The starting design is a nanobody modelled against a bacterial Rap1a immunity protein domain-containing protein, with all three of its CDR loops resting on the target.

Target sequence: MGDAMKRAGLLLVILLVATAQTTDFGQTRPGRTGTGGELVQDCTLYFEFLGRTGAGRDDTFDEDPFGMGYCAGLVRGVATVADSHLQNQVCLTNNATGPQAVWAVVQYLNNNPLTLSDPDAELVLRAMQSAFPCR

Starting nanobody: EVQLVESGGGLVQPGGSLTLSCAASGSTNPFLNMAWYRQAPGKKRELVAEISLLGKTYYMDSVKGRFTISRDNAKNSVYLQMNSLRAEDTAVYYCAAKDIFSDDGDFDHWGQGTLVTVSS

The two are predicted to dock like this:
Amino acid sequence: MGDAMKRAGLLLVILLVATAQTTDFGQTRPGRTGTGGELVQDCTLYFEFLGRTGAGRDDTFDEDPFGMGYCAGLVRGVATVADSHLQNQVCLTNNATGPQAVWAVVQYLNNNPLTLSDPDAELVLRAMQSAFPCR
Amino acid sequence: EVQLVESGGGLVQPGGSLTLSCAASGSTNPFLNMAWYRQAPGKKRELVAEISLLGKTYYMDSVKGRFTISRDNAKNSVYLQMNSLRAEDTAVYYCAAKDIFSDDGDFDHWGQGTLVTVSS
């Protein structure tokens, strides 16, 4: 009786390890495609949120914390990589704060609606190249 | 440095209209949100209207349908069209602006205020 329970417990541990979903990284965001169309919605909402004050909170605002967090993280992630590895293509300054970078993305997407099916990270990089050129 | 200067206040009869203007200087970037606040004697300062850089507007309930906020982003200016004025609208009106550099929840710049008096 003890040996069967020990073997069943070991098999469960091995099965959990063997079912690790290493192939699903970057593919498993339900309901999202990682495109400019999603990005413009997320970053527009986040930009409006960044502008709000406590005094303006009484208005109903349809909050999407996931979309806002996605925008903030993607913009910062691309900016960090660009500042570290793409210094000839994007020249960030001390004034390139979160709101400025998000504004650059929103402006770019609104001015380039035919690109909204393109990958979101690529569009963030293009927006930063446009807003923070090295020349 | 950023300076906000209000104008357009004055004495007006009930039912009258005024347009307040706020001109910003000292910034080459657009502001995020800009707003009008007011403070009547003995009362706390209250939000009257707020407008985002993208044009979304917010109004306190008592002014909806009577007041209209607008902005000119090229001039870094914000306006408050006040119609159907009432005695209760008597207050000092303040312009406020939030820097695009700021990611906290408060306005960064405030004007000195312009007095609006509504009395017969």

Numbering is sequential along each chain, with no antibody scheme. The binder's L32, L53, L54 and I100 cover a helical patch around the target's F47 and W103. Its N33, S52 and G105 hydrogen-bond to target G51, E48 and G54, respectively. All structures and binding effects here come from computation, not measurement. Each design makes its swaps in the best nanobody so far.

## Design 1: position 107

Before it goes on the order sheet, does F to S at position 107 hurt predicted binding?

Result: No, it helps, and the swap is kept. The binder's F107 lies against target T53, which serine only grazes, while binder Y37 and E50 gain hydrogen bonds to T53. The smaller side chain may give these polar neighbours access in this setting.

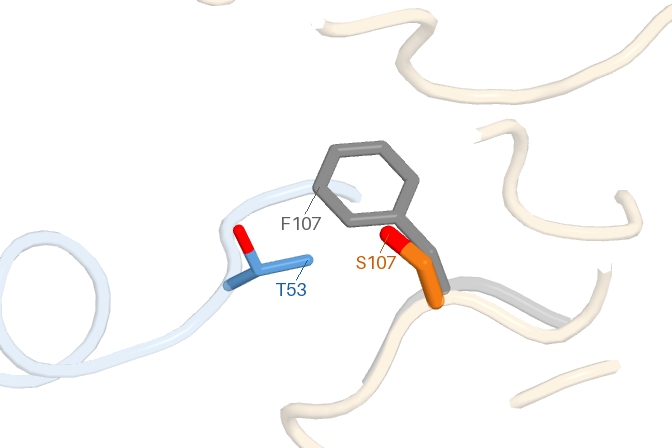
F to S at position 107 beside target T53, with the old side chain gray, the new one orange and target residues blue. These views use one predicted model apiece and draw its polar contacts as dashes; only those that persist from model to model count as bonds in the text.

## Design 2: positions 50, 58 and 101

True or false: E to V at position 50, Y to Q at 58 and F to L at 101 weaken predicted binding.

Result: True, and design 1 stays. Valine cannot keep binder E50's salt bridge to target R52 or its hydrogen bonds to T53, a plausible cost. The pose shifts too: binder position 58 moves from target E48 and R52 to D58, and position 101 from T97 to Q100.

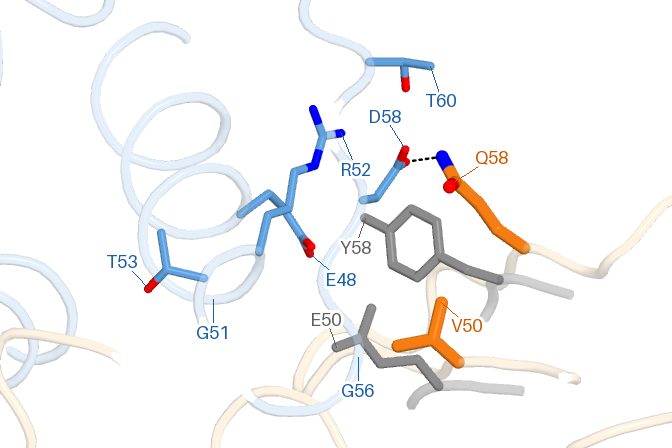
Y to Q at position 58 and E to V at 50, near target E48, R52, T53 and D58.

## Design 3: positions 98, 106 and 107

What's the verdict on K to F at position 98, D to F at 106 and S to Q at 107?

Result: Unfavorable, with far weaker predicted binding. The binder's K98 hydrogen-bonds to the target's L50 backbone, which a phenylalanine ring cannot do. That may matter, but the variant has no reliable placement to inspect.

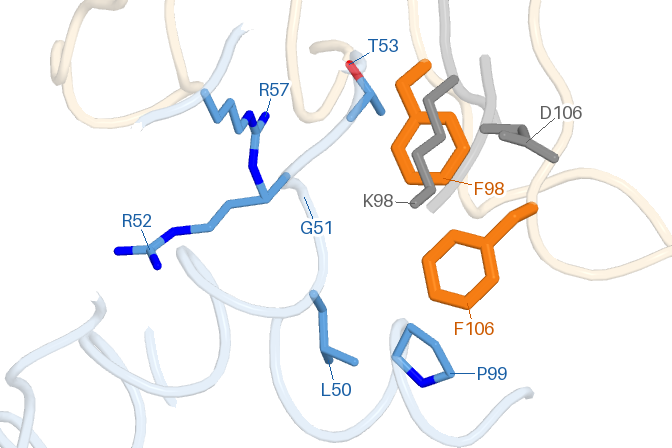
K to F at position 98 and D to F at 106, near target L50, G51 and T53.

## Design 4: positions 101, 103 and 107

Are F to D at position 101, D to E at 103 and S to F at 107 predicted to improve on the best design so far?

Result: Yes, and all three carry forward. Where binder F101 simply leans on target T97, aspartate hydrogen-bonds to T97 and Q100, probably a better match for this polar edge. Binder position 103 loses its backbone bond to target R57, and the restored F107 settles against T53, so serine is not essential there.

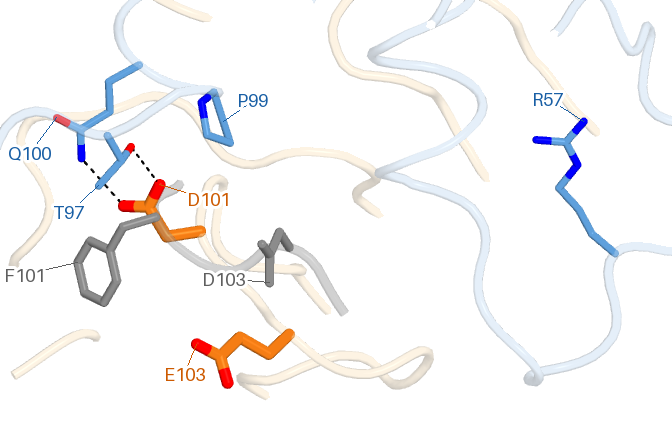
F to D at position 101 and D to E at 103, near target R57, T97 and Q100.

## Design 5: positions 33, 58 and 100

Stronger or weaker: N to T at position 33, Y to D at 58 and I to W at 100?

Result: Much weaker than design 4, as modelled. Binder T33 still bonds to the target's G51 backbone but loses asparagine's snug fit. Tryptophan reaches the same residues as isoleucine, yet neighbouring binder D101 loses its bond to target T97, perhaps through crowding.

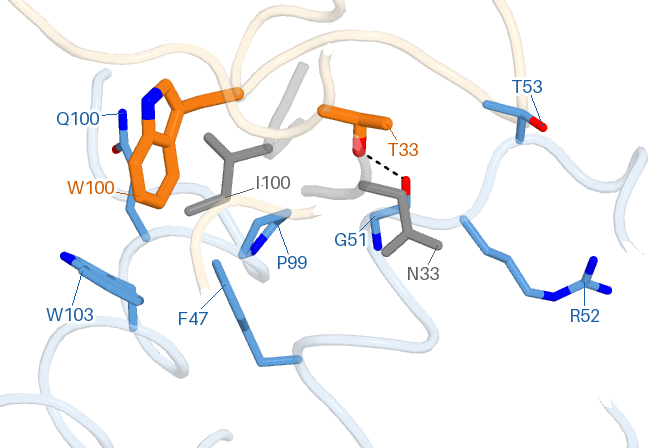
I to W at position 100 and N to T at 33, near target F47, G51 and W103.

## Design 6: positions 29, 98 and 105

Would N to L at position 29, K to R at 98 and G to V at 105 hurt?

Result: Yes, predicted binding suffers badly. Binder V105 lacks glycine's backbone bond to target G54, R98 keeps its bond to L50 but lets go of G51 and R52, and L29 only brushes Q100. Any of these losses could contribute.

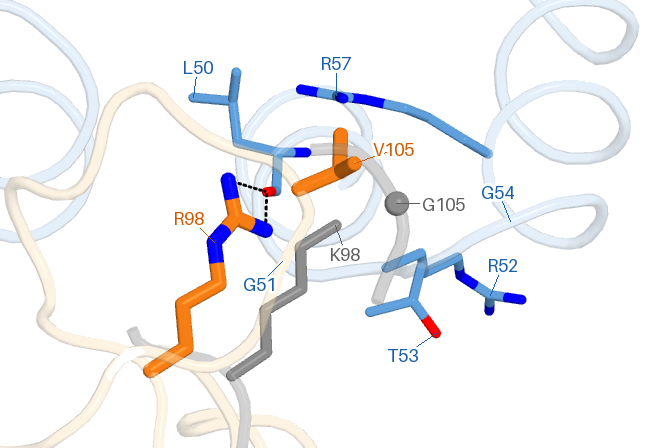
K to R at position 98 and G to V at 105, near target L50, G51 and G54.

## Design 7: positions 33, 53 and 58

True or false: N to W at position 33, L to Y at 53 and Y to W at 58 make a weaker binder.

Result: True, far weaker in the prediction. Beforehand, binder N33 sits against target G51, and binder L53 against F47 and W103. Larger rings may not fit, though the new complex is too uncertain to show it.

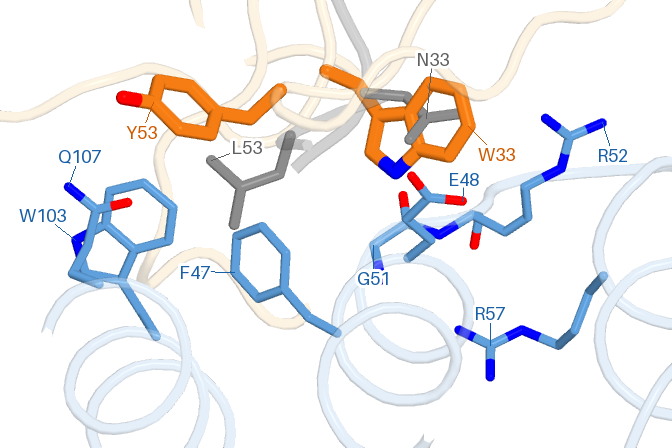
N to W at position 33 and L to Y at 53, near target F47, G51 and W103.

## Design 8: positions 32, 101 and 105

What's the call on L to G at position 32, D to S at 101 and G to S at 105?

Result: Unfavorable, with a large drop in computed binding. Glycine gives up binder L32's hydrophobic contact with target F47 and L50, and binder S101 loses the bonds to T97 and Q100. These look costlier than S105, which preserves the backbone bond to target G54.

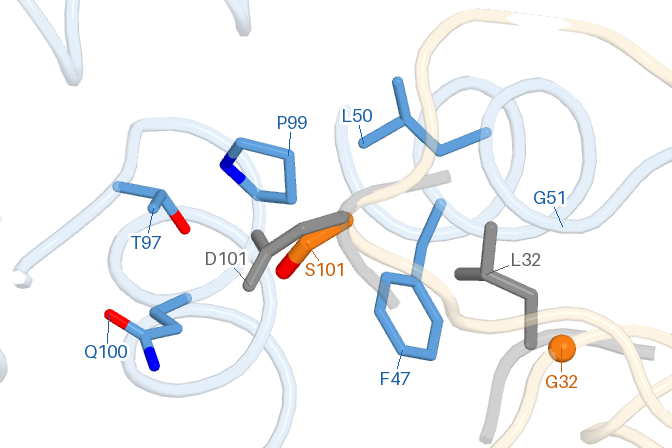
D to S at position 101 and L to G at 32, near target F47, L50, T97 and Q100.

## Design 9: positions 29, 30 and 105

Are N to T at position 29, P to L at 30 and G to D at 105 predicted to beat the best design so far?

Result: Yes, an improvement, and all three are kept. The local contacts don't explain it: binder T29 drifts from target Q100, L30 meets W103 as proline does, and D105 loses the backbone bond to G54. The benefit may lie in the binder's framework, where Y37 now bonds to the target's A55 backbone and L47 rests on G56 and R57.

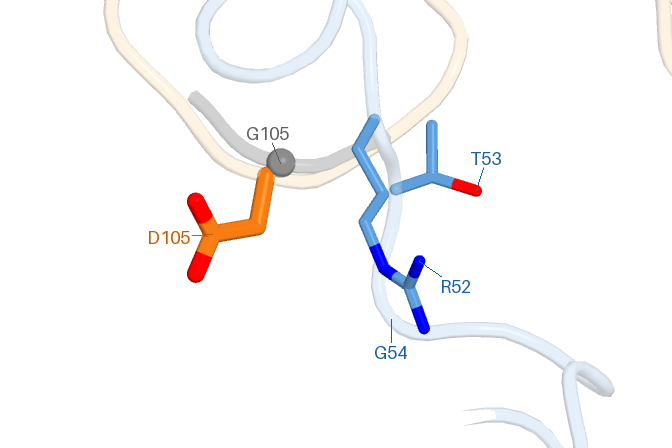
G to D at position 105, near target R52, T53 and G54.

## Design 10: positions 32, 50 and 106

Pick the word for L to Y at position 32, E to D at 50 and D to E at 106: stronger or weaker?

Result: Weaker than design 9, by a wide predicted margin. Binder Y32 keeps leucine's partners and adds target P99, while the shorter D50 switches its salt bridge from target R57 to R52. The framework contacts with target A55 to R57 vanish, which may outweigh the addition.

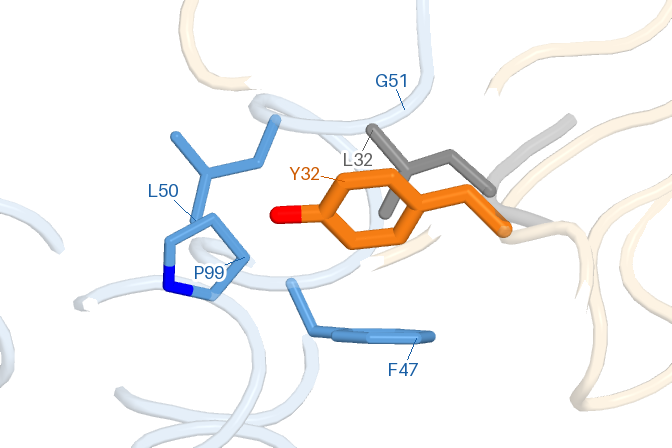
L to Y at position 32, near target F47, L50, G51 and P99.

## Design 11: positions 54, 105 and 107

Before ordering L to Y at position 54, D to G at 105 and F to R at 107, should we expect harm?

Result: Yes, modelled binding falls sharply. Binder L54 nestles among target T44, F47, W103 and V106, whereas tyrosine reaches only T44 and E48, suggesting it is too large for that hydrophobic site. Neither G105 nor R107 holds the target steadily.

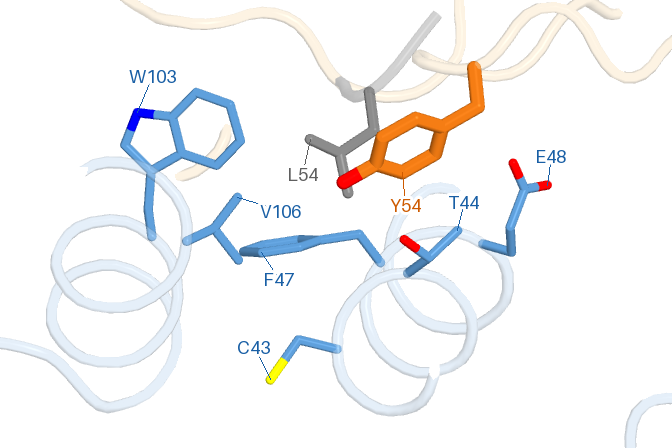
L to Y at position 54, near target T44, F47, E48, W103 and V106.

## Design 12: position 52

True or false: S to H at position 52 weakens predicted binding.

Result: True, and greatly. Serine's hydrogen bond to target E48 gives way to a bond with the F47 backbone and contact with F47, E48 and G51. Histidine touches more, but binder Y37 and L47 lose their hold, so its bulk may unseat the wider interface.

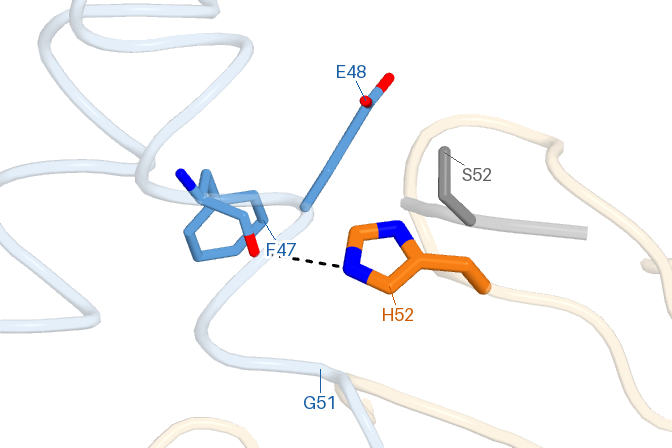
S to H at position 52, near target F47, E48 and G51.

## Design 13: positions 32, 56 and 58

What's the verdict on L to V at position 32, K to N at 56 and Y to D at 58?

Result: Unfavorable, with much weaker binding expected. Binder Y58 lies along target R57 to D59, hydrogen-bonding to D58. Aspartate leaves for a salt bridge with target R52, possibly repelled by that loop's acidic residues. Binder V32 also loses target L50, while N56 gains a bond to E48.

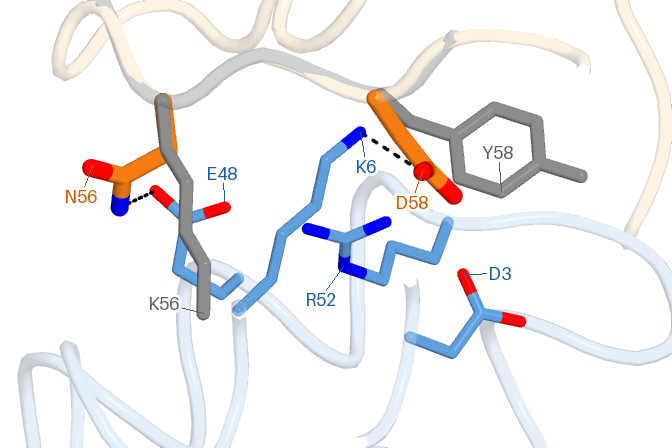
Y to D at position 58 and K to N at 56, near target E48 and R52, with the old binder overlaid on the new pose.

## Design 14: position 33

Is N to S at position 33 predicted to improve on the best design so far?

Result: No, it is a large step backward. Both residues touch target G51 and bond to its backbone, so the local contacts offer no explanation. Farther away, the framework contacts disappear and binder K98 approaches the similarly charged target R57.

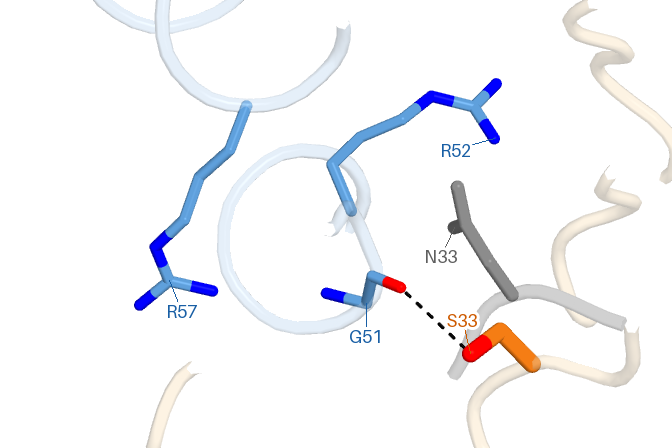
N to S at position 33, near target G51, R52 and R57.

## Design 15: position 98

Stronger or weaker: K to R at position 98?

Result: Far weaker, the prediction says. Arginine keeps the charge and the bond to the target's L50 backbone but loses contact with G51, and binder L32 comes off target F47. Its broader tip may fit poorly where lysine slips in.

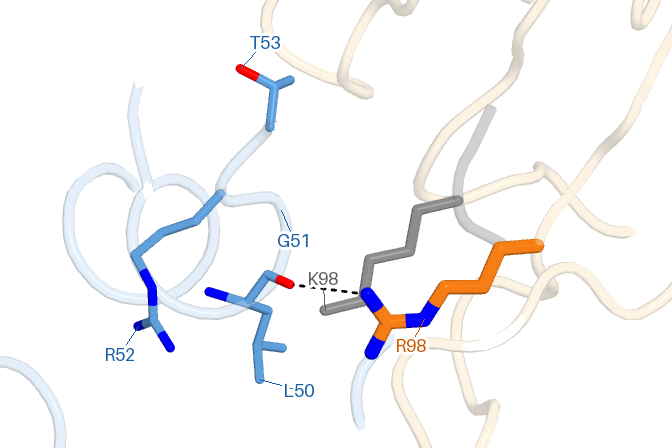
K to R at position 98, near target L50, G51 and R52.

## Design 16: positions 54, 56 and 101

Do L to F at position 54, K to R at 56 and D to Y at 101 hurt?

Result: Yes, computed binding suffers heavily. No dependable pose emerges, so the cause is uncertain. The rings may disrupt binder L54's fit beside target F47 and W103, and binder D101's bonds to T97 and Q100.

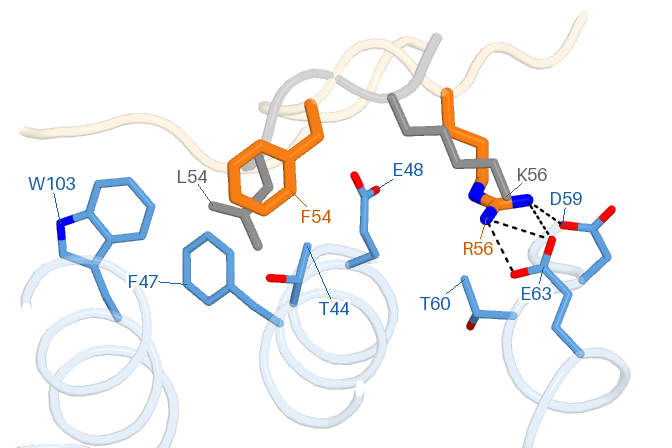
L to F at position 54 and K to R at 56, near target F47, E48 and W103.

## Design 17: positions 30, 33 and 54

True or false: L to F at position 30, N to Q at 33 and L to R at 54 weaken predicted binding.

Result: True, by a lot. Arginine would bring charge to the target's hydrophobic F47, W103 and V106, and glutamine may overshoot target G51. Both ideas rest on the old contacts, since this variant cannot be placed reliably.

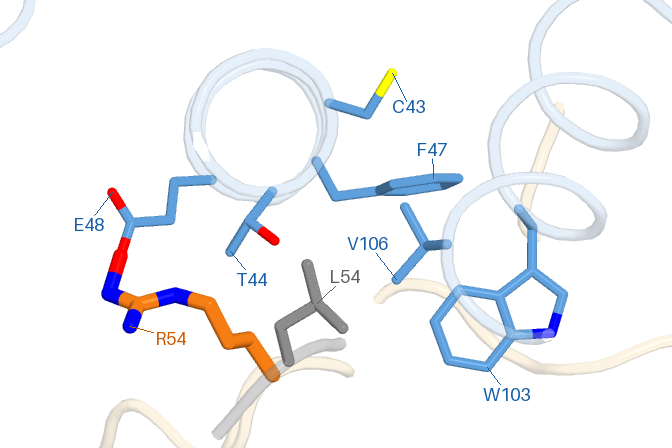
L to R at position 54, near target F47, W103 and V106.

## What this target wants

Design 9 is the best overall, predicted to bind far better than the start, with moderate confidence in its interface.

Final nanobody: EVQLVESGGGLVQPGGSLTLSCAASGSTTLFLNMAWYRQAPGKKRELVAEISLLGKTYYMDSVKGRFTISRDNAKNSVYLQMNSLRAEDTAVYYCAAKDIDSEDDDFDHWGQGTLVTVSS

It differs from the start at T29, L30, D101, E103 and D105. These swaps arrive in groups, so none earns individual credit.

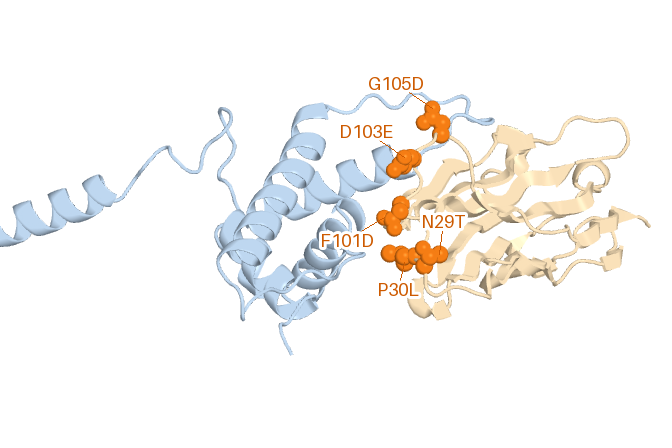
The final complex, with the target pale blue, the binder pale orange and side chains that differ from the start as orange spheres.

The predictions favor medium-sized aliphatic side chains over the target's F47 and W103 patch, supplied by binder L30, L32, L53, L54 and I100. Around that core, they favor closely fitted polar groups: binder S52 for target E48, N33 for the G51 backbone and K98 for the L50 backbone. These three have the clearest evidence, since a single swap at each brings a large predicted loss.

Grouped swaps also point to binder D101 at the target's T97 and Q100 edge, and to binder E50 and Y58 along the loop from target A55 to D59, supported by framework Y37 and L47. The predictions argue against adding rings or charge to the core, shrinking binder L32, or accepting an extra local contact at the cost of the framework's hold on that loop.